# Fitting a nanobody to a proline-rich loop beside an acidic helix

This site poses two chemical problems side by side. One part is a loop rich in prolines, which offers rigid, greasy surface and few side chains to bond with. The other is a helix end crowded with acids, which calls for positive charge or hydrogen bonding. A second loop adds another acid at the edge. A binder has to satisfy all of these at once.

The target is a DUF7352 domain-containing protein, and the binder is a nanobody. Everything here, structures and outcomes alike, was computed by a model and not measured at the bench, so whether any of these designs really binds is unknown. Residues are numbered sequentially along each chain.

Target sequence: MKTVHKFKLNSDGELNRIALREGYRVIKSDFIVSEKAVFIWVEQPLNVTAGEVTGYFRVVRSGQPIPPAYRHVDTALDEFTPEAYHVYEVPEELAQKELNEDAA

Starting nanobody sequence: QVQLVESGGGLVQAGGSLRLSCAASGYTSRLAIMGWYRQAPGKERELVAGIYRLDDSTYYADSVKGRFTISRDNAKNTVYLQMNSLKPEDTAVYYCAATNLRKWSDMYWGQGTQVTVSS

Backbone model:
């Protein structure tokens, strides 16, 4: 059995860390005008004591460089500005390297 | 507090080569992607090449692939752009740029160096 939850992302280029269940799947991103923010909807297992994992995401604007190892998840459009917010999943190995550099 | 200093620009004939350098100083552990942008007169600034510090992966604009090579010297916090087979359309001000590791929307910029390719 599964459920879907939404999560707000920081869209200013920060690394987003979201506590999730193993087996999660991002199914959509969108820009919610009333919140002025990018959200992702994540499908997760309900009935399983699956391990907890951290999902790592970064929101990138058009024209910004993107490492090849990042995986595109979805693009959220604010059609009125207009702006495109490209949501990428960051591999755990790179996310950990980044966090270690930040802590140092 | 990161400073980027470019060098190596100049005038060169078509088919020639130039090597641009960008030395970073200050809190350089705060940098994620370093690279080069260029802006020709009357045009928007465009990303030319970039290198990601954490895995050394590279990016090139289609217009420069096979002609330009980006590299870095870890010991000196310096990024290089080797530009070969230069064309008049490569004429632009070239800017070194870097993203802030914590906030990729924050960019550090160099002063720019002029590259002019004559026919």

In the starting model, binder Ile33 (CDR1), Leu47 (framework) and Tyr52 (CDR2) covered the target's prolines, Pro65 and Pro67. Arg53 (CDR2) and Arg102 (CDR3) paired with the helix acids Glu101 and Asp102. Lys103 (CDR3) paired with Asp12 in the second loop, and Trp104 (CDR3) lay against Gly13, Arg58, Pro67 and Tyr70. This was the first template. Each variant was compared with the template of the moment, which changed only when a variant improved on it.

1. The first variant was I33Y, in CDR1. Ile33 sat against the target's Pro65 and Pro67. The swap was computed to be unfavorable, and the template stayed as it was. The model gave no reliable placement for Tyr33. Tyrosine is larger and more polar than isoleucine, so it may have fitted poorly against the prolines.

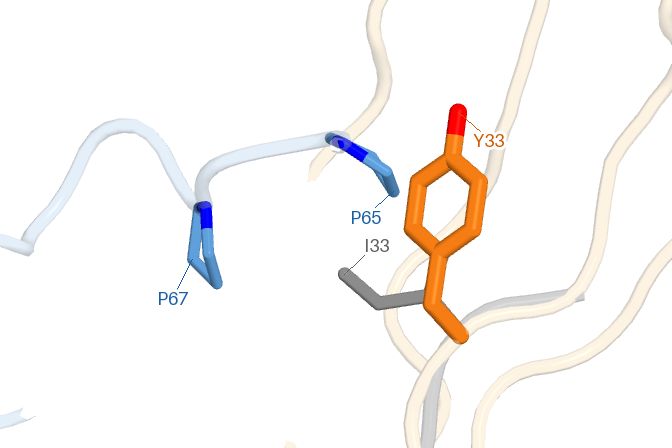
I33Y in CDR1, with the target's Pro65 and Pro67; the old side chain is gray, the new one orange and the target blue. Only one of the repeated predictions is pictured each time, with dashes for its possible hydrogen bonds; the text goes by what most predictions agree on, which may be fewer bonds.

2. Next came R53N/S57Y, both in CDR2. Arg53 formed a salt bridge with the target's Glu101, while Ser57 touched Pro68. Together the swaps were predicted to be unfavorable, and the template was kept. Neither new side chain was placed with confidence. Asparagine has no charge to offer Glu101, which may have contributed, but the pair cannot be separated.

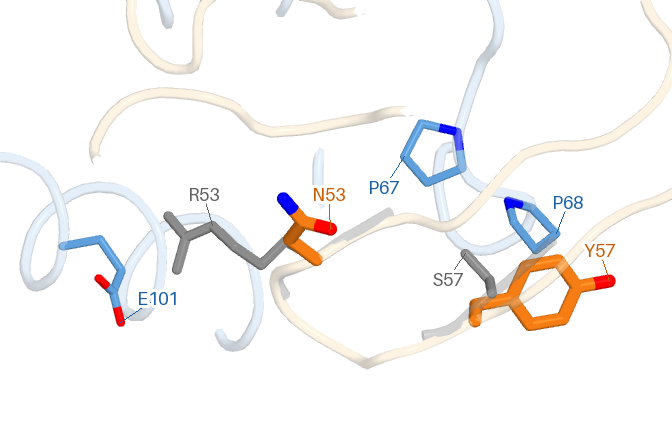
R53N/S57Y in CDR2, with the target's Pro67, Pro68 and Glu101.

3. D55Y/R102L changed one residue in CDR2 and one in CDR3. Asp55 touched the target's Leu94, and Arg102 formed a salt bridge with Asp102. The model scored the variant as unfavorable, so the template did not change. It could not place either new residue firmly. Leucine cannot replace arginine's charge opposite Asp102, a likely cost, though D55Y may share the blame.

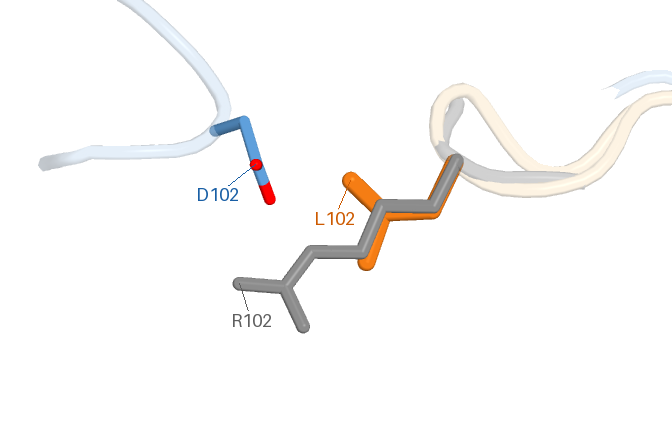
R102L in CDR3, with the target's Asp102.

4. T58A/K103R paired a CDR2 swap with a CDR3 one. Thr58 made only slight contact with the target's Pro68, and Lys103 formed a salt bridge with Asp12. The variant was computed to be neutral, about level with the template, which was retained. Ala58 still grazed Pro68. Arg103 stayed against Asp12 but without the salt bridge. Since both swaps were mild and K103R kept the positive charge, little change is unsurprising.

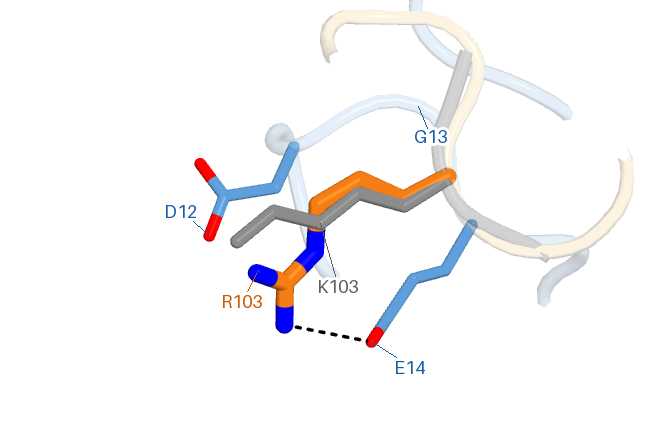
K103R in CDR3, with the target's Asp12, Gly13 and Glu14.

5. Y52E/D55L altered two CDR2 neighbors. Tyr52 lay against the target's Pro67 and Leu94, and Asp55 also touched Leu94. This combination was predicted to be unfavorable, leaving the template in place. Neither replacement had a dependable position. A charged glutamate is a poor match for greasy Pro67 and Leu94, which may explain part of the result; the share due to D55L is unknown.

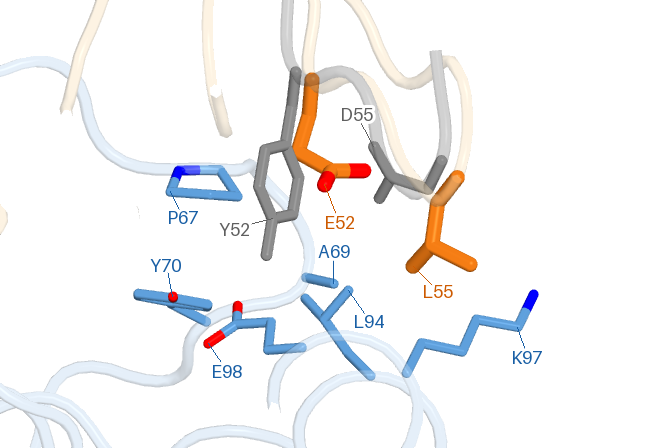
Y52E/D55L in CDR2, with nearby target residues including Pro67, Leu94 and Glu98.

6. T99F/L101M fell entirely in CDR3. Thr99 had no steady contact with the target, while Leu101 touched Glu98 and Glu101. The pair was computed to be favorable and became the new template. Phe99 now reached Pro65, and Met101 kept its predecessor's contacts. Tyr52 gained a hydrogen bond to Glu98, while the backbones of Leu54 and Trp104 lost theirs to Lys97 and Gln64. An aromatic ring against a proline probably helped, but the two swaps were not tested apart.

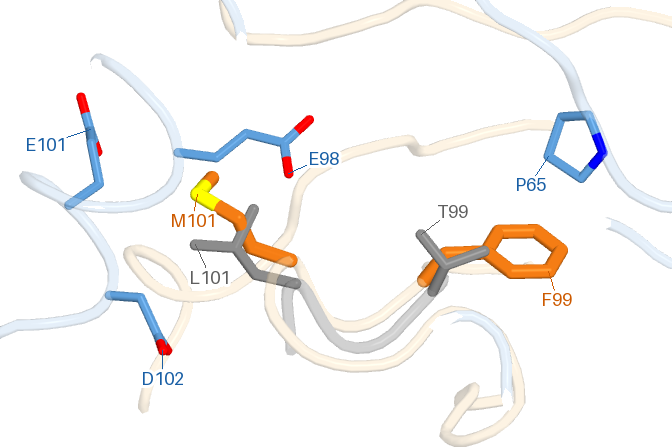
T99F/L101M in CDR3, with the target's Pro65, Glu98, Glu101 and Asp102.

7. Y52N/W104E replaced aromatics in CDR2 and CDR3. Tyr52 touched the target's Pro67 and Leu94 and bonded to Glu98. Trp104 lay against Arg58 and Pro67, with a backbone-to-backbone hydrogen bond to Gly13. The variant was computed to be strongly unfavorable, and the template held. The model was unsure where either new side chain belonged. Losing the ring at 52 is a plausible part of the cause, but W104E changed at the same time.

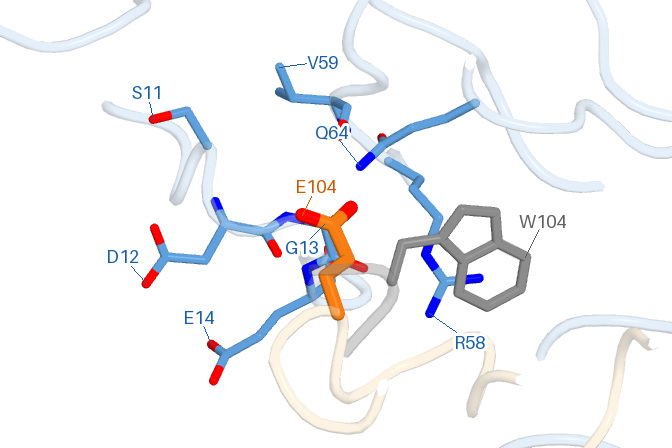
Y52N/W104E, showing W104E laid onto the earlier design's pose, with the target's Asp12, Gly13 and Arg58 among the residues drawn.

8. Y59L was a single swap at the end of CDR2. Tyr59 had no steady contact with the target. Leucine here was predicted to be favorable, and it was carried forward. Leu59 touched Pro65, and the backbone of Leu54 regained its hydrogen bond to Lys97, although Tyr52 lost its bond to Glu98. A compact greasy side chain probably suited the proline surface better.

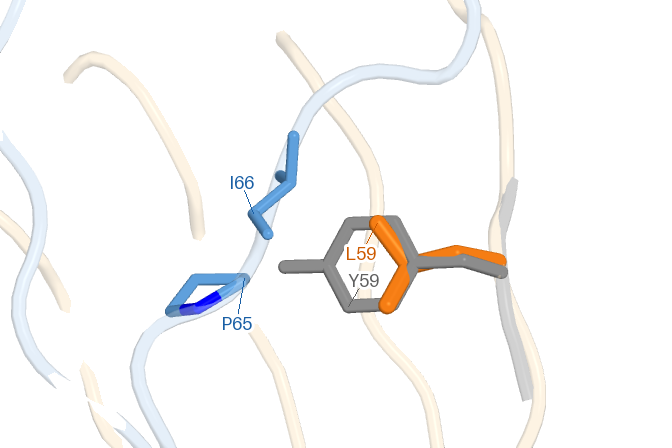
Y59L in CDR2, with the target's Pro65 and Ile66.

9. L31K was a CDR1 swap at a residue that had no steady target contact. It was computed to be favorable and joined the template. Lys31 touched the target's Glu98 and formed a salt bridge with Asp102, despite the like charge of nearby Arg58. Binder Arg30 now paired with Glu101, as Arg53 ceased to do so, and Tyr52 bonded to Glu98 again. The likely reason is simple: a positive charge had been placed among acids.

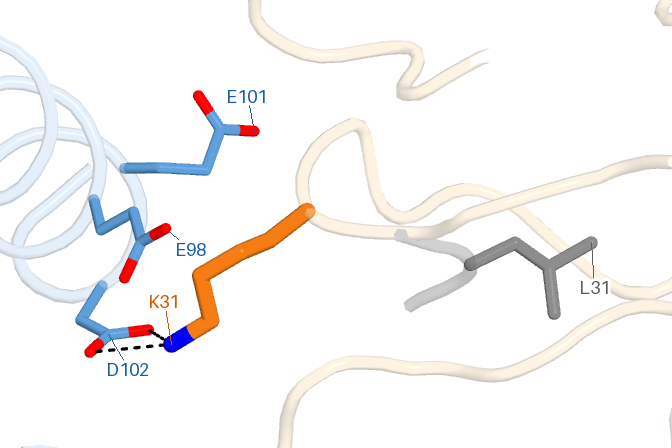
L31K in CDR1, with the old binder laid onto the new pose and the target's Glu98, Glu101 and Asp102 drawn.

10. M34L/W104N joined a CDR1 swap to a CDR3 one. Met34 had no steady target contact. Trp104, whose surroundings had shifted since the start, now touched only Asp12, with a backbone-to-backbone hydrogen bond. The model rated the pair favorable, and both swaps entered the template. Asn104 kept that backbone bond, and the backbone of Met101 gained one to Arg58. These contacts only partly explain the gain, and neither swap can claim it alone.

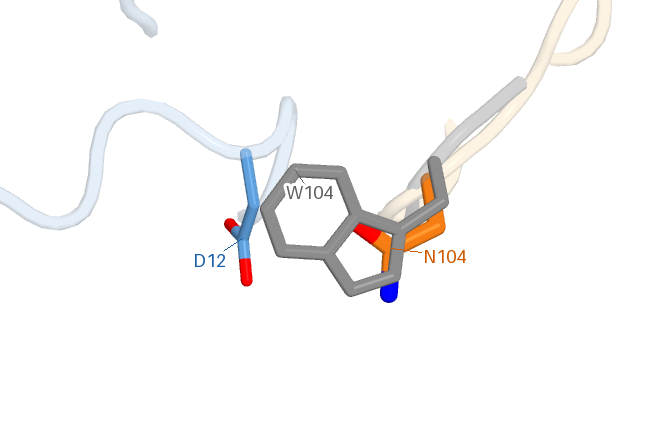
W104N in CDR3, with the target's Asp12.

11. L59P returned to the end of CDR2, where Leu59 now made only light contact with the target's Ile66 and Pro68. The swap was computed to be unfavorable, and the template kept its leucine. Pro59 actually touched Pro68 more firmly, but Met101's backbone bond to Arg58 disappeared. Proline restricts the backbone, which may have cost more than the contact returned.

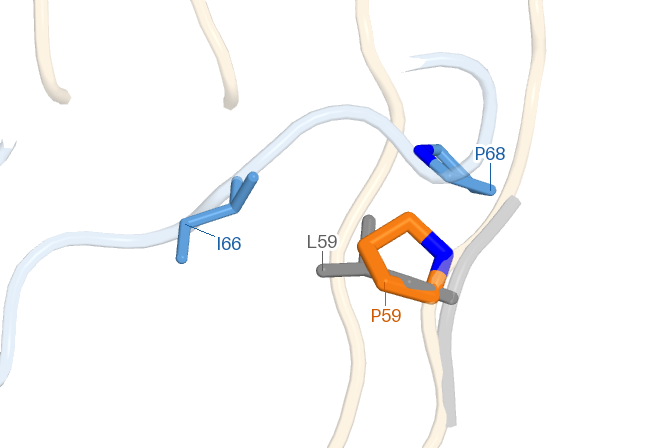
L59P in CDR2, with the target's Ile66 and Pro68.

12. R30A tested the CDR1 arginine that formed a salt bridge with the target's Glu101. Its removal was predicted to be unfavorable, so Arg30 stayed in the template. Ala30 still touched Glu101, but the salt bridge was gone, as was Met101's backbone bond to Arg58. The lost charge pairing is the likeliest reason.

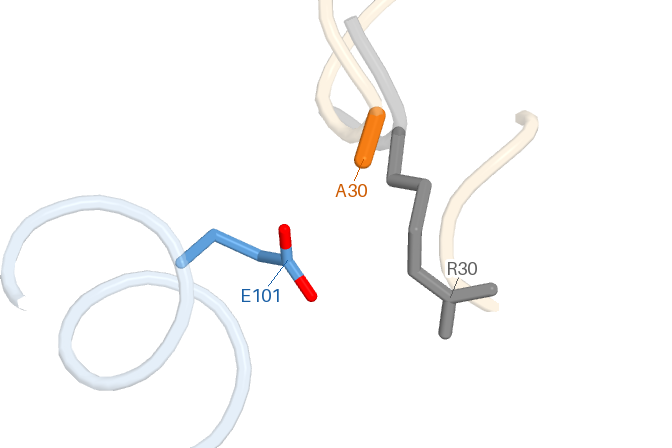
R30A in CDR1, with the target's Glu101.

13. Y52F removed a single hydroxyl group in CDR2. Tyr52 touched the target's Pro67 and Leu94 and hydrogen-bonded to Glu98. The swap was computed to be strongly unfavorable, and the template was unchanged. Phe52 kept both greasy contacts, and Lys31 even gained a salt bridge with Glu98, but Met101's backbone bond to Arg58 was lost. With the ring retained, the missing hydroxyl is the probable culprit.

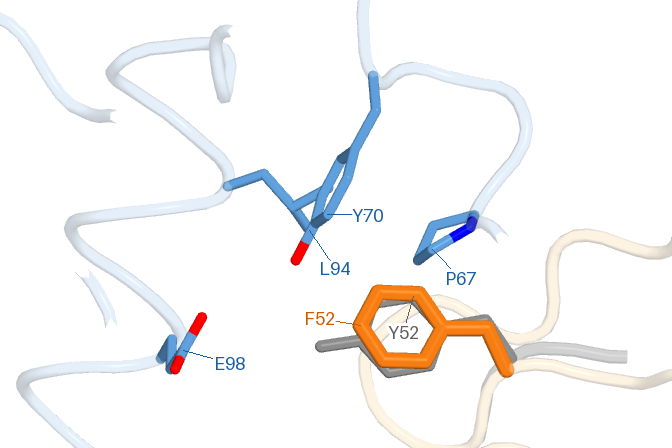
Y52F in CDR2, with the target's Pro67, Tyr70, Leu94 and Glu98.

14. Y52M tried a flexible, greasy side chain at the same position, in place of the same tyrosine contacts. It too was predicted to be strongly unfavorable, and Tyr52 remained in the template. Met52 still reached Pro67 but lost Leu94 and the bond to Glu98. Methionine has neither the aromatic ring nor the hydroxyl, which fits the outcome.

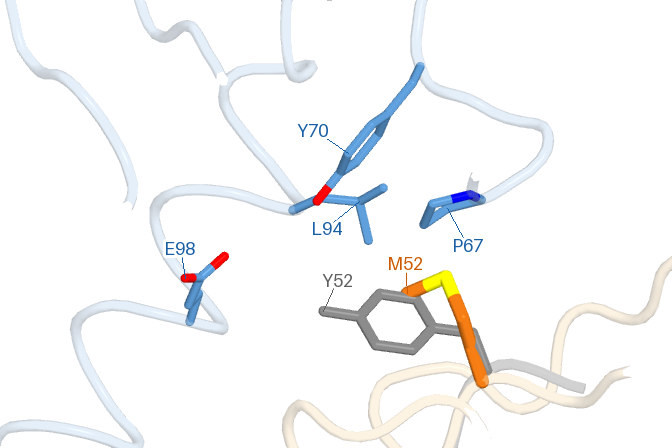
Y52M in CDR2, with the target's Pro67, Tyr70, Leu94 and Glu98.

15. Y52N/L59W changed two CDR2 positions. Tyr52 had the contacts already described, and Leu59 lightly touched the target's Ile66 and Pro68. The computed result was strongly unfavorable, and the template stood. Neither new residue was placed reliably. Asparagine lacks tyrosine's aromatic surface, a likely contributor, but bulky Trp59 may also have done harm.

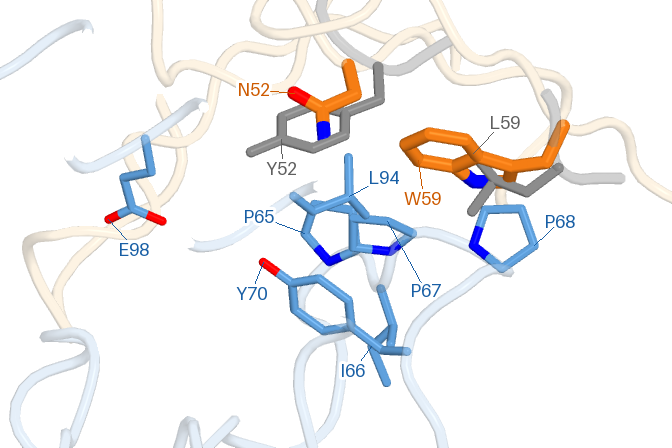
Y52N/L59W in CDR2, with nearby target residues including Ile66, Pro67, Leu94 and Glu98.

16. L59Y put the starting residue back at position 59, in place of the leucine lightly touching Ile66 and Pro68. This was computed to be unfavorable, and the template kept Leu59. Tyr59 only grazed Pro68, while Lys103 gained a salt bridge with Asp12. The result agrees with Y59L: the larger, more polar side chain seems to suit this spot less well.

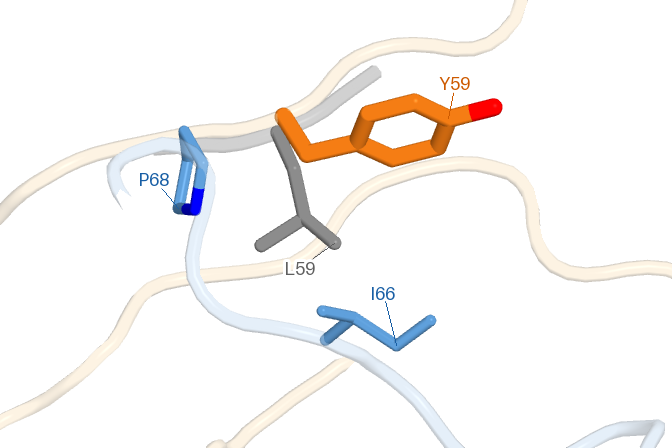
L59Y in CDR2, with the target's Ile66 and Pro68.

17. K31D/L54I combined CDR1 and CDR2 swaps. Lys31 touched the target's Glu98 and Glu101 and formed a salt bridge with Asp102; Leu54 touched Lys97, Glu98 and Glu101. The variant was predicted to be strongly unfavorable, and the template was retained. Asp31 paired with Arg58, and Ile54 kept its contacts and added Leu94. However, Tyr37 lost its side-chain bond to Gly63's backbone, and Asn104 its backbone bond to Asp12. Placing an acid among acids is the likeliest fault, though L54I was not isolated.

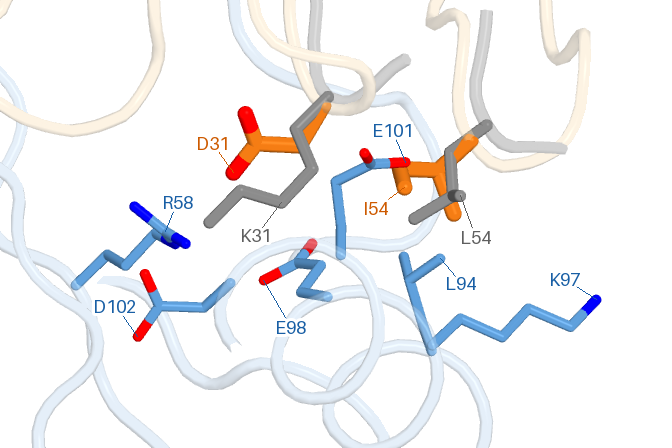
K31D/L54I, with the target's Arg58, Leu94, Lys97, Glu98, Glu101 and Asp102.

The best design was therefore the template set by M34L/W104N, which also carried T99F/L101M, Y59L and L31K. Against the starting nanobody, it was computed to be strongly favorable.

Final nanobody sequence: QVQLVESGGGLVQAGGSLRLSCAASGYTSRKAILGWYRQAPGKERELVAGIYRLDDSTLYADSVKGRFTISRDNAKNTVYLQMNSLKPEDTAVYYCAAFNMRKNSDMYWGQGTQVTVSS

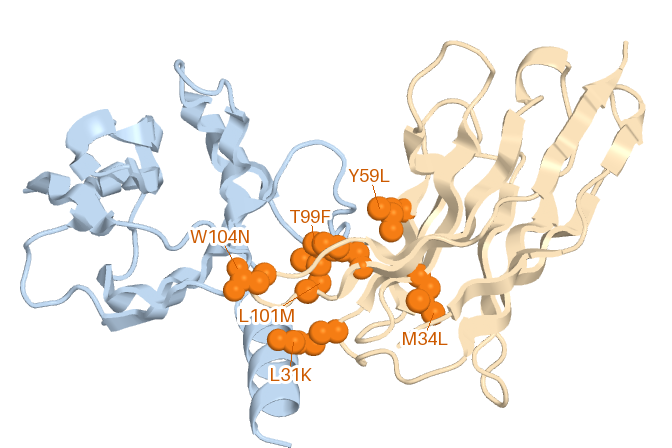
The whole final complex, with the target in pale blue, the binder in pale orange and the side chains that differ from the start as orange spheres.

What does this target want from a binder? At the acidic helix, the predictions favor positive charge in CDR1: Arg30 facing Glu101, and Lys31 among Glu98, Glu101 and Asp102. An acid at 31 is best avoided, although it was tested only alongside L54I.

Position 52 looks the most demanding. The predictions favor tyrosine, whose ring covers Pro67 and Leu94 while its hydroxyl bonds to Glu98. Phenylalanine and methionine each failed alone by a wide margin in the model; asparagine and glutamate also fared badly, but only in pairs.

Along the proline loop, the predictions favor fitted, greasy side chains: isoleucine over tyrosine at 33, and leucine over tyrosine or proline at 59. Phe99 looks helpful against Pro65, with the caveat that it arrived together with Met101.

Near Asp12, a positive residue at 103 is a sensible choice, since lysine and arginine scored about alike, though T58A was present in that test. Asn104 is acceptable there and keeps a backbone bond, but its benefit was never separated from that of M34L. For the remaining paired swaps, including those at 53, 55, 57 and 102, the safest reading is to keep the original residue until each change has been tested alone.